Refining an antibody Fv against a helix-turn-helix protein

The binder covers a mostly helical surface of an HTH cro/C1-type domain-containing protein from Myxococcia. Arginines and glutamates flank a small nonpolar patch, and a short loop offers exposed backbone for hydrogen bonds. Every structure here, like every gain, loss or tie, comes from computation rather than measurement.

Target: MTDGQGDIAIDGEKLGARLRELRLAAGLTQAELARRTGIHRPNIARVEAGRHTPSLETLARIANAIGVSTTQVLVSRES

Starting Fv: VH: QVQLKESGPGLVAPSQSLSITCTVSGFSRPSDVDNWIRQPPGKGLEWLGMIIGLGVAKYNSALKSRLSITKDNSKSQVFLKMNSLQTDDTARYYCARDTYGGGSTEALDYWGQGTLVTVSA VL: DIQMTQTTSSLSASLGDRVTISCRASHDIEDTVNWYQQKPDGTLKLLIYYADSLYSGVPSRFSGSGSGTDYSLTISNLEQEDVATYFCQQNYRMRLTFGGGTKLEIK

Predicted complex (target, then binder):
């Protein structure tokens, strides 16, 4: 659900937390995800910490390596 | 400010089940990850498993068939159940948290004091 | 599985000494090693994460180093409160594993 002026706002902290949850649910450490994606582990850590918002291409690479869709990553749980 | 405290049975007979409760006080986030670790007397630390905010648990594969980790968010409690206890399951059992506060540590930054469980006939 | 080995199980030193505790991984773990302090009463605390990053609130006399398979924890200017057992732990691959521990005593 969008609000405000109709724009979709991506909260980097919520995105990072969601990625961390999905990664761990898949049984992967940050180092394992780094190996699968070719992304340096410190960059994965910054994404999960909400310090860096990945491009859609990078997000798709991470989601694929975890075994989930980008929809699963972008849909936050509101409750 | 986060505090963890384990509560367990103390003494358990062989072949019985162990149930331990970890009570968490202070602030919690959905992405916080709670872990169970044990330490047999005079020995090192062994990771048993973890549970994430989604309620999904991951286990040490060597012990997976005997373990169940669950949580009750309304009570801020995490539960460890271990079946078919033997004397070599005697250990101090700890809960520990990997706190999402920037996602950067990926380490156990908060620990309970541990509770001793003795498995003896 | 990744085995973490601390070959020195016990170490004695004097107040003010510089002490180094070693940890070896069975595989290159790319600096994904954490260090914990366990006090005699059983209390555990995180000291170092990702090989050399000092956890908030930990005294600066603690430091970590190493790469590949070989890692170390160094305590400079040893104090009485540093009497403890020290554990390394890898977070390179699940299942998470710890070294056997190194018990530090004051002479």
């Amino acid at each position: 659900m969008t609000d405000g002026q109709g724009d979709i706002a991506i909260d980097g902290e919520k995105l990072g937390a969601r990625l961390r949850e999905l990664r761990l649910a898949a049984g992967l450490t940050q180092a394992e995800l780094a190996r699968r994606t070719g992304i340096h582990r410190p960059n994965i850590a910054r994404v999960e910490a909400g310090r860096h918002t990945p491009s859609l291409e990078t997000l798709a690479r991470i989601a694929n390596a975890i075994g989930v869709s980008t929809t699963q990553v972008l849909v936050s749980r509101e409750s | 400010q986060v505090q963890l405290k384990e509560s367990g049975p103390g003494l358990v007979a062989p072949s019985q089940s162990l149930s331990i409760t970890c009570t968490v006080s202070g602030f919690s986030r959905p992405s916080d990850v709670d872990n169970w670790i044990r330490q047999p007397p005079g020995k090192g630390l062994e990771w048993l498993g973890m549970i994430i905010g989604l309620g999904v648990a991951k286990y040490n594969s060597a012990l997976k068939s005997r373990l169940s980790i669950t949580k009750d968010n309304s009570k801020s409690q995490v539960f460890l159940k271990m079946n078919s206890l033997q004397t070599d399951d005697t250990a101090r059992y700890y809960c520990a948290r990997d706190t999402y506060g920037g996602g950067s540590t990926e380490a156990l930054d908060y620990w309970g004091q541990g509770t001793l469980v003795t498995v003896s006939a | 599985d990744i085995q973490m080995t601390q070959t020195t199980s016990s170490l004695s030193a004097s107040l003010g000494d510089r002490v180094t505790i070693s940890c070896r991984a069975s595989h290159d773990i790319e600096d994904t090693v954490n260090w914990y302090q366990q006090k005699p009463d059983g209390t555990l605390k995180l000291l170092i994460y990702y090989a050399d990053s000092l956890y908030s609130g930990v005294p600066s006399r603690f430091s970590g180093s190493g790469s590949g398979t070989d890692y170390s924890l160094t305590i400079s200017n040893l104090e009485q409160e540093d009497v403890a057992t020290y554990f390394c732990q890898q977070n390179y691959r699940m299942r998470l594993t710890f070294g056997g521990g190194t018990k530090l005593e004051i002479k």

Numbering runs sequentially along each chain, without an antibody scheme. Binder residues carry VH or VL, and all others belong to the target. At the start, CDR-H2 covers E21, L24 and A25, CDR-H3 forms salt bridges with R20 and R23, and VL meets the loop at G27 and T29 and the helices beyond. Each step is built on and compared with the reference, the best design so far.

1. VH G102Y + VL R93D is predicted to bind more weakly than the starting design. The new tyrosine reaches R51, but whereas VL R93 lies against E32, the aspartate only grazes T29. An acid may be unwelcome near E32, and CDR-H2 also loses some packing against E21 and A25.

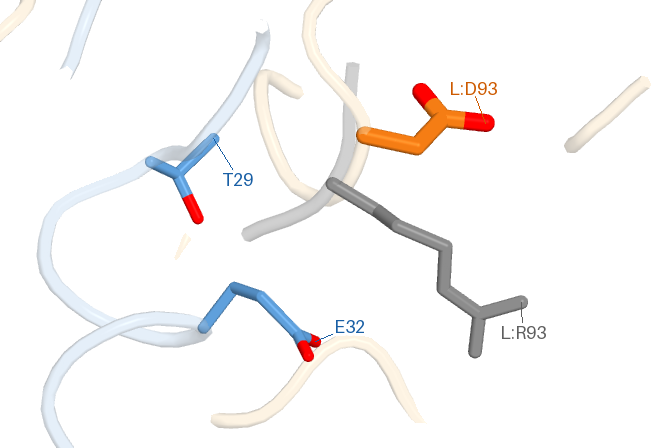
VL R93D near T29 and E32, with the old side chain in gray, the new one in orange and target residues in blue. Throughout, dashed lines are the polar contacts of just the one model drawn; the discussion ignores those that don't recur across predictions.

2. With VH S31I + VL R93K, the Fv is predicted to bind far more weakly. In the reference, VH S31 touches A17 and hydrogen-bonds through its backbone to R20, while VL R93 meets E32. The variant cannot be placed reliably on the target, so its contacts offer no explanation.

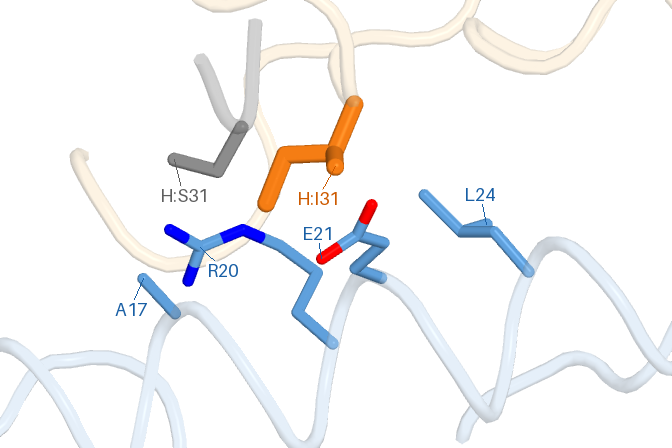
VH S31I with A17, R20, E21 and L24.

3. VH Y100N + VH E106D + VL R93L weakens predicted binding. The aspartate preserves the R23 salt bridge, but the asparagine loses the tyrosine's reach to A17 and the E13 backbone, and the leucine gives up E32. CDR-H2 loosens too. The shorter side chains may cover this surface less well.

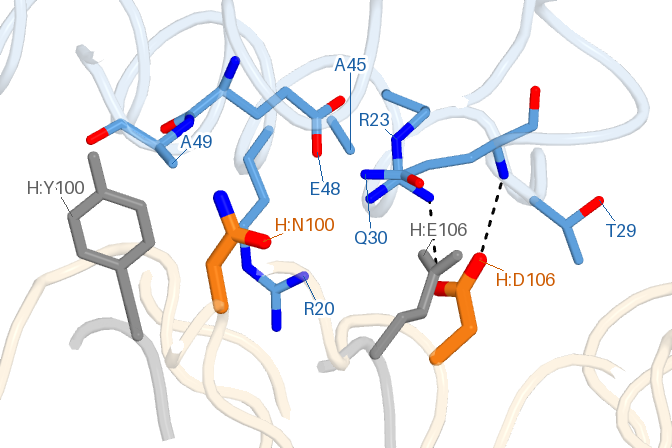
VH Y100N + VH E106D among R20, R23, Q30, E48 and A49.

4. The pair VH I52N + VH G103I is predicted to bind more weakly. VH I52 spans E21, L24 and A25, whereas asparagine offers only a hydrogen bond to the E21 backbone. VH I103 finds no lasting partner. Lost packing over the nonpolar patch is a plausible cost.

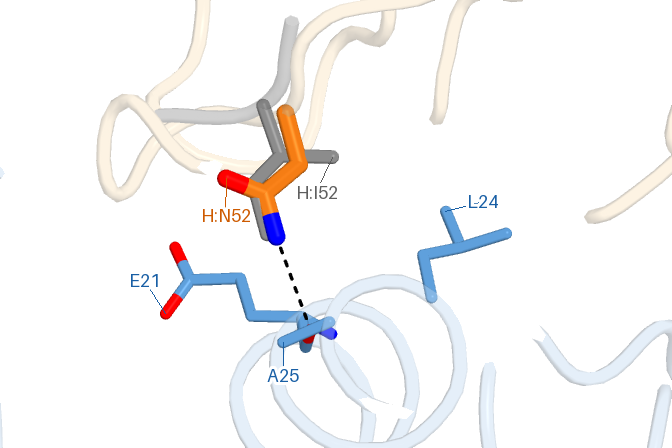
VH I52N beside E21, L24 and A25.

5. VH G53S + VL T32N is predicted to bind more tightly and becomes the reference. The serine hydrogen-bonds to E21, where glycine has no stable contact. VL T32 only brushes A31 and R41, but asparagine rests against the first and hydrogen-bonds to the second. The VH T105 backbone also engages R41. These gains apparently outweigh losses that include the hydrogen bonds from VL Y50 to Q30 and R41.

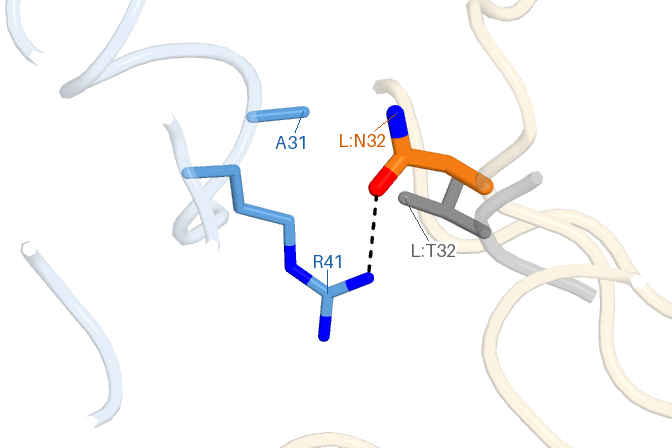
VL T32N beside A31 and R41.

6. Predicted binding is far weaker with VH S31R + VH T105K + VH E106F. Phenylalanine cannot replace the glutamate's salt bridge to R23, and the other swaps lose backbone hydrogen bonds to R20 and R41. Adding positive charge while removing an acid probably suits this arginine-rich surface poorly.

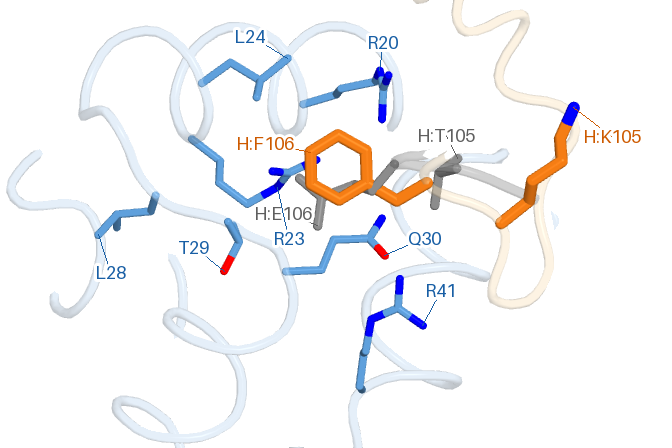
VH E106F + VH T105K with R23, T29, Q30 and R41.

7. With VH S31G + VH I52T + VH S104A, the Fv is predicted to bind more tightly, and all three swaps enter the reference. Threonine hydrogen-bonds to E21 while still touching E21 and L24, packing that the asparagine of step 4 lacks. That dual character may explain the gain, although no swap is isolated. The glycine loses the serine's backbone bond to R20, VH S53 releases E21, and neither residue at VH 104 holds a contact.

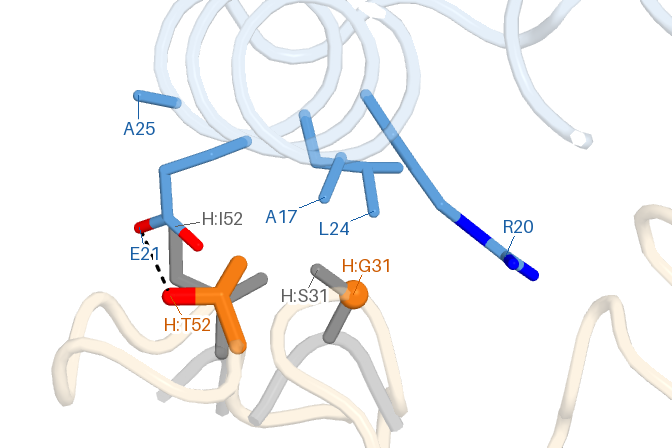
VH I52T + VH S31G with A17, R20, E21, L24 and A25.

8. VH K58H + VL M94L leaves predicted binding about the same, so the reference stands. Histidine keeps the lysine's hydrogen bond to the A25 backbone and also reaches that of L24. Leucine, like methionine, lies against G27 and T29. Each replacement seems to do much the same job as the original.

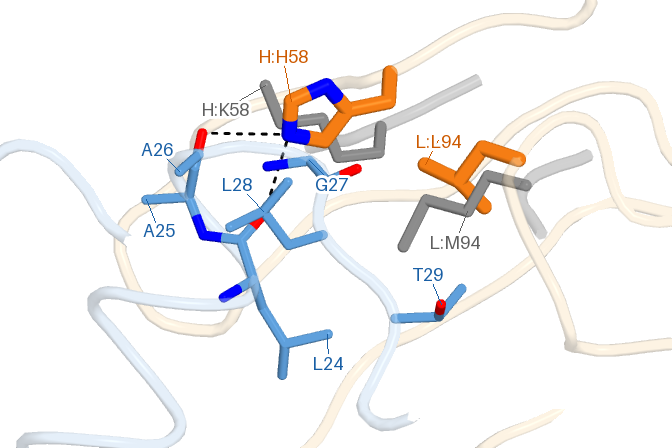
VH K58H + VL M94L along the target from L24 to T29.

9. The variant VH D98S + VH T105V is predicted to bind more weakly. Serine hydrogen-bonds to R20 but cannot form the aspartate's salt bridge. Valine resembles threonine without its hydroxyl, and the hydrogen bond to Q30, the backbone bond to R41 and the contact with A45 all disappear. The missing charge, the missing hydroxyl or both could be responsible.

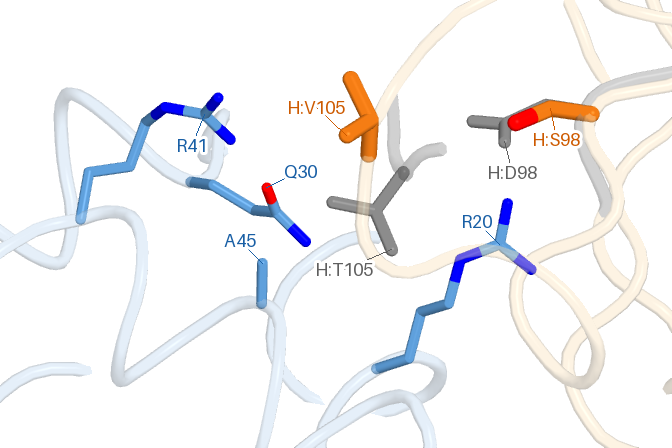
VH T105V + VH D98S with R20, Q30, R41 and A45.

10. After VH L54I + VH V56T, predicted binding is essentially unchanged, and neither swap is kept. Isoleucine takes over the leucine's contact with E21. Threonine stays against A25, as valine does, and adds a hydrogen bond to E21. Such a bond may gain little if it merely replaces one to water.

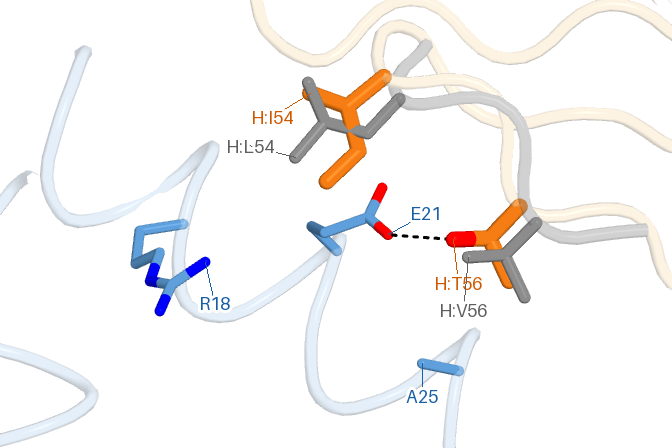
VH L54I + VH V56T near R18, E21 and A25.

11. VH L54F + VH D98G is predicted to bind far more weakly. Phenylalanine retains the E21 contact and extends to R77, but glycine loses the salt bridge and scarcely meets R20. Together with step 9, where serine can still hydrogen-bond and the loss is smaller, this suggests that the acid at VH 98 matters. The bulky ring may also contribute.

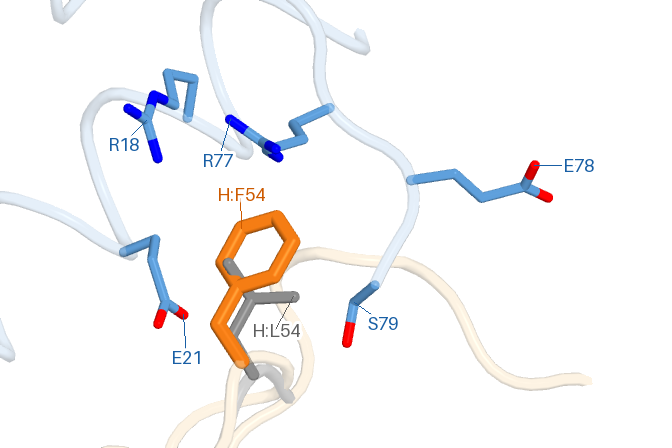
VH L54F with R18, E21 and R77 to S79.

12. With VH T52H + VL Y92P, predicted binding falls steeply. In the reference, VH T52 fits against E21 and L24, and VL Y92 hydrogen-bonds to R35 and, through its backbone, to T29. Histidine might crowd its site and proline might distort CDR-L3, but there is no dependable model of this complex to check either idea.

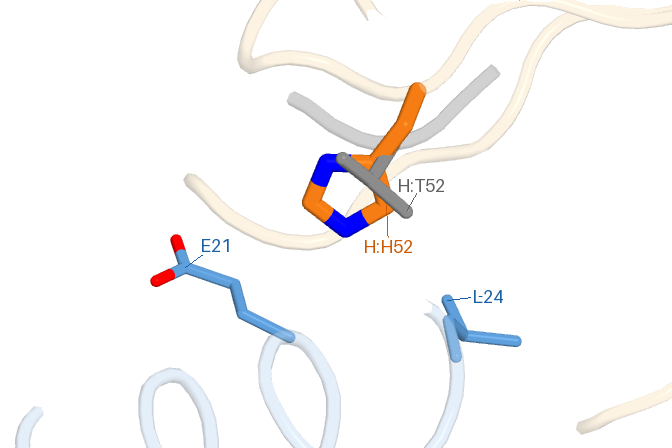
VH T52H beside E21 and L24.

13. VH P30S + VH Y100F + VL Y92R is predicted to bind about as tightly as the reference, which stays. Either residue at VH 30 only skims A17. Phenylalanine keeps A49 and trades E13 for A17, R20 and E48, so the tyrosine hydroxyl seems dispensable. VL R92 retains the backbone bond to T29 but puts positive charge near R35, perhaps offset by a new salt bridge from VL E30 to R35.

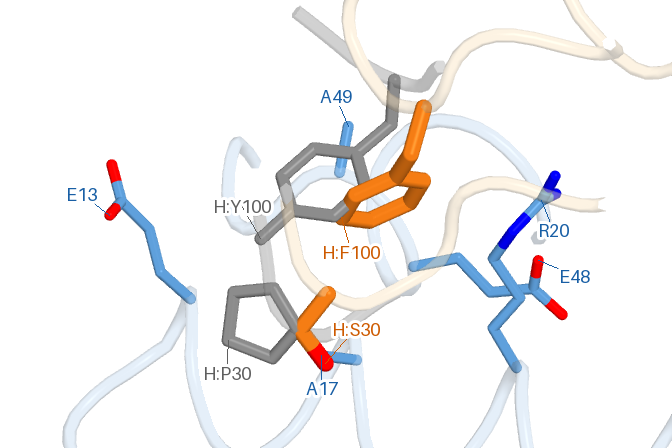
VH Y100F + VH P30S with E13, A17, R20, E48 and A49.

14. An Fv carrying VH E106Q + VL Y50E + VL M94H is predicted to bind far more weakly. Glutamine reduces the R23 salt bridge to a hydrogen bond. VL E50 gains a salt bridge to R41 but loses the tyrosine's contact with P42, the histidine lets go of T29, and the VH T105 backbone releases R41. The new charge pair apparently cannot repay these losses.

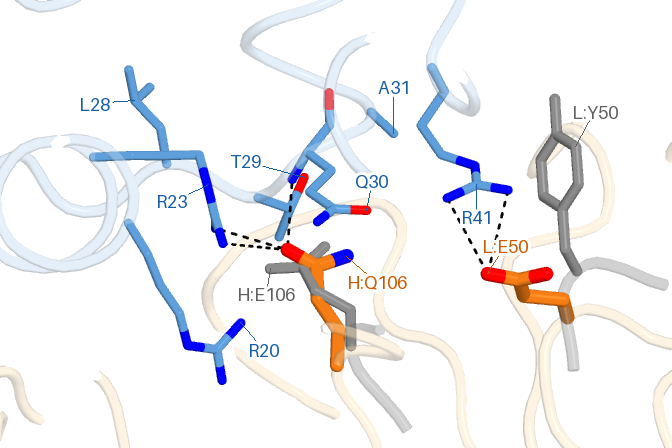
VH E106Q + VL Y50E with R23, T29, Q30 and R41.

15. VL N32W + VL M94W makes predicted binding much weaker. VL W32 spreads over Q30, A31 and R41 but lacks the asparagine's hydrogen bond, while VL W94 reaches beyond the methionine's contacts to L24. Meanwhile VH V33 loses L24, VH T105 loses its bond to R41 and VL Y50 loses P42, suggesting that the large rings displace their neighbours.

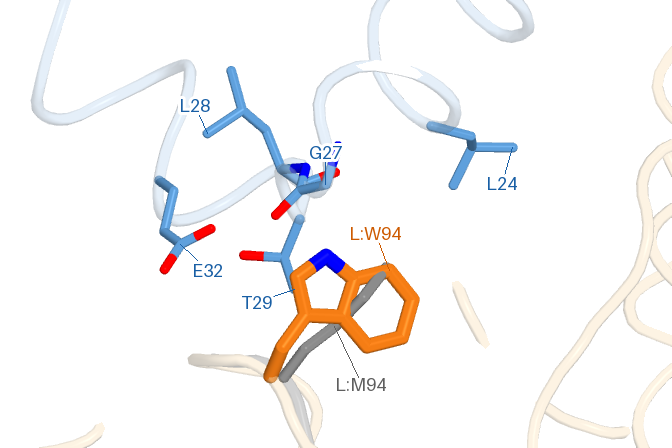
VL M94W near L24, G27, L28, T29 and E32.

The best design is the reference from step 7, which carries VH S31G + VH I52T + VH G53S + VH S104A + VL T32N. It is predicted to bind far more tightly than the start, and its interface is modelled with confidence.

Final Fv: VH: QVQLKESGPGLVAPSQSLSITCTVSGFSRPGDVDNWIRQPPGKGLEWLGMITSLGVAKYNSALKSRLSITKDNSKSQVFLKMNSLQTDDTARYYCARDTYGGGATEALDYWGQGTLVTVSA VL: DIQMTQTTSSLSASLGDRVTISCRASHDIEDNVNWYQQKPDGTLKLLIYYADSLYSGVPSRFSGSGSGTDYSLTISNLEQEDVATYFCQQNYRMRLTFGGGTKLEIK

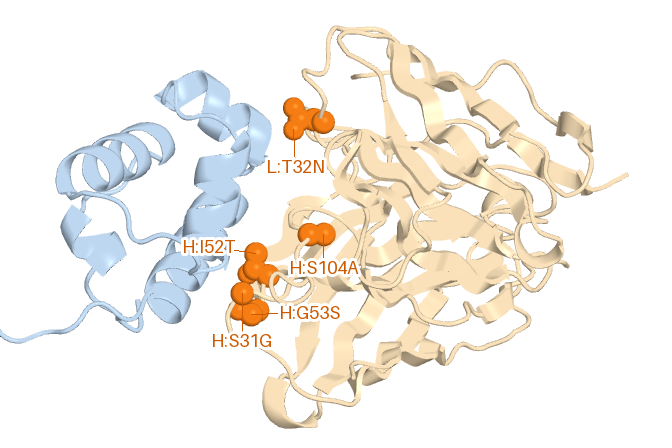
The final complex, with the target in pale blue, the binder in pale orange and side chains that differ from the start as orange spheres.

Since every step combines swaps, the needs of individual positions remain inferences. The predictions favor acids at VH 98 and VH 106 to pair with R20 and R23. Around Q30 and R41 they favor compact, neutral polar residues, threonine at VH 105 and asparagine at VL 32, with the VL Y50 ring against R41 and P42. The patch at L24 and A25 suits nonpolar cover from VH V33, VH M50 and VH V56, plus a threonine at VH 52 that both packs and hydrogen-bonds to E21. VH K58 bonds to the A25 backbone, VL Y92 holds T29 and R35, and an aromatic ring at VH 100 covers A49.

Modest swaps appear tolerated at VH 54, VH 56, VH 58 and VL 94. The predictions disfavor designs that neutralize either CDR-H3 acid facing the arginines, disturb the VH T105 backbone bond to R41, replace VL R93, put proline at VL 92, or bring bulky side chains to VH 31, VH 52 or VL 32.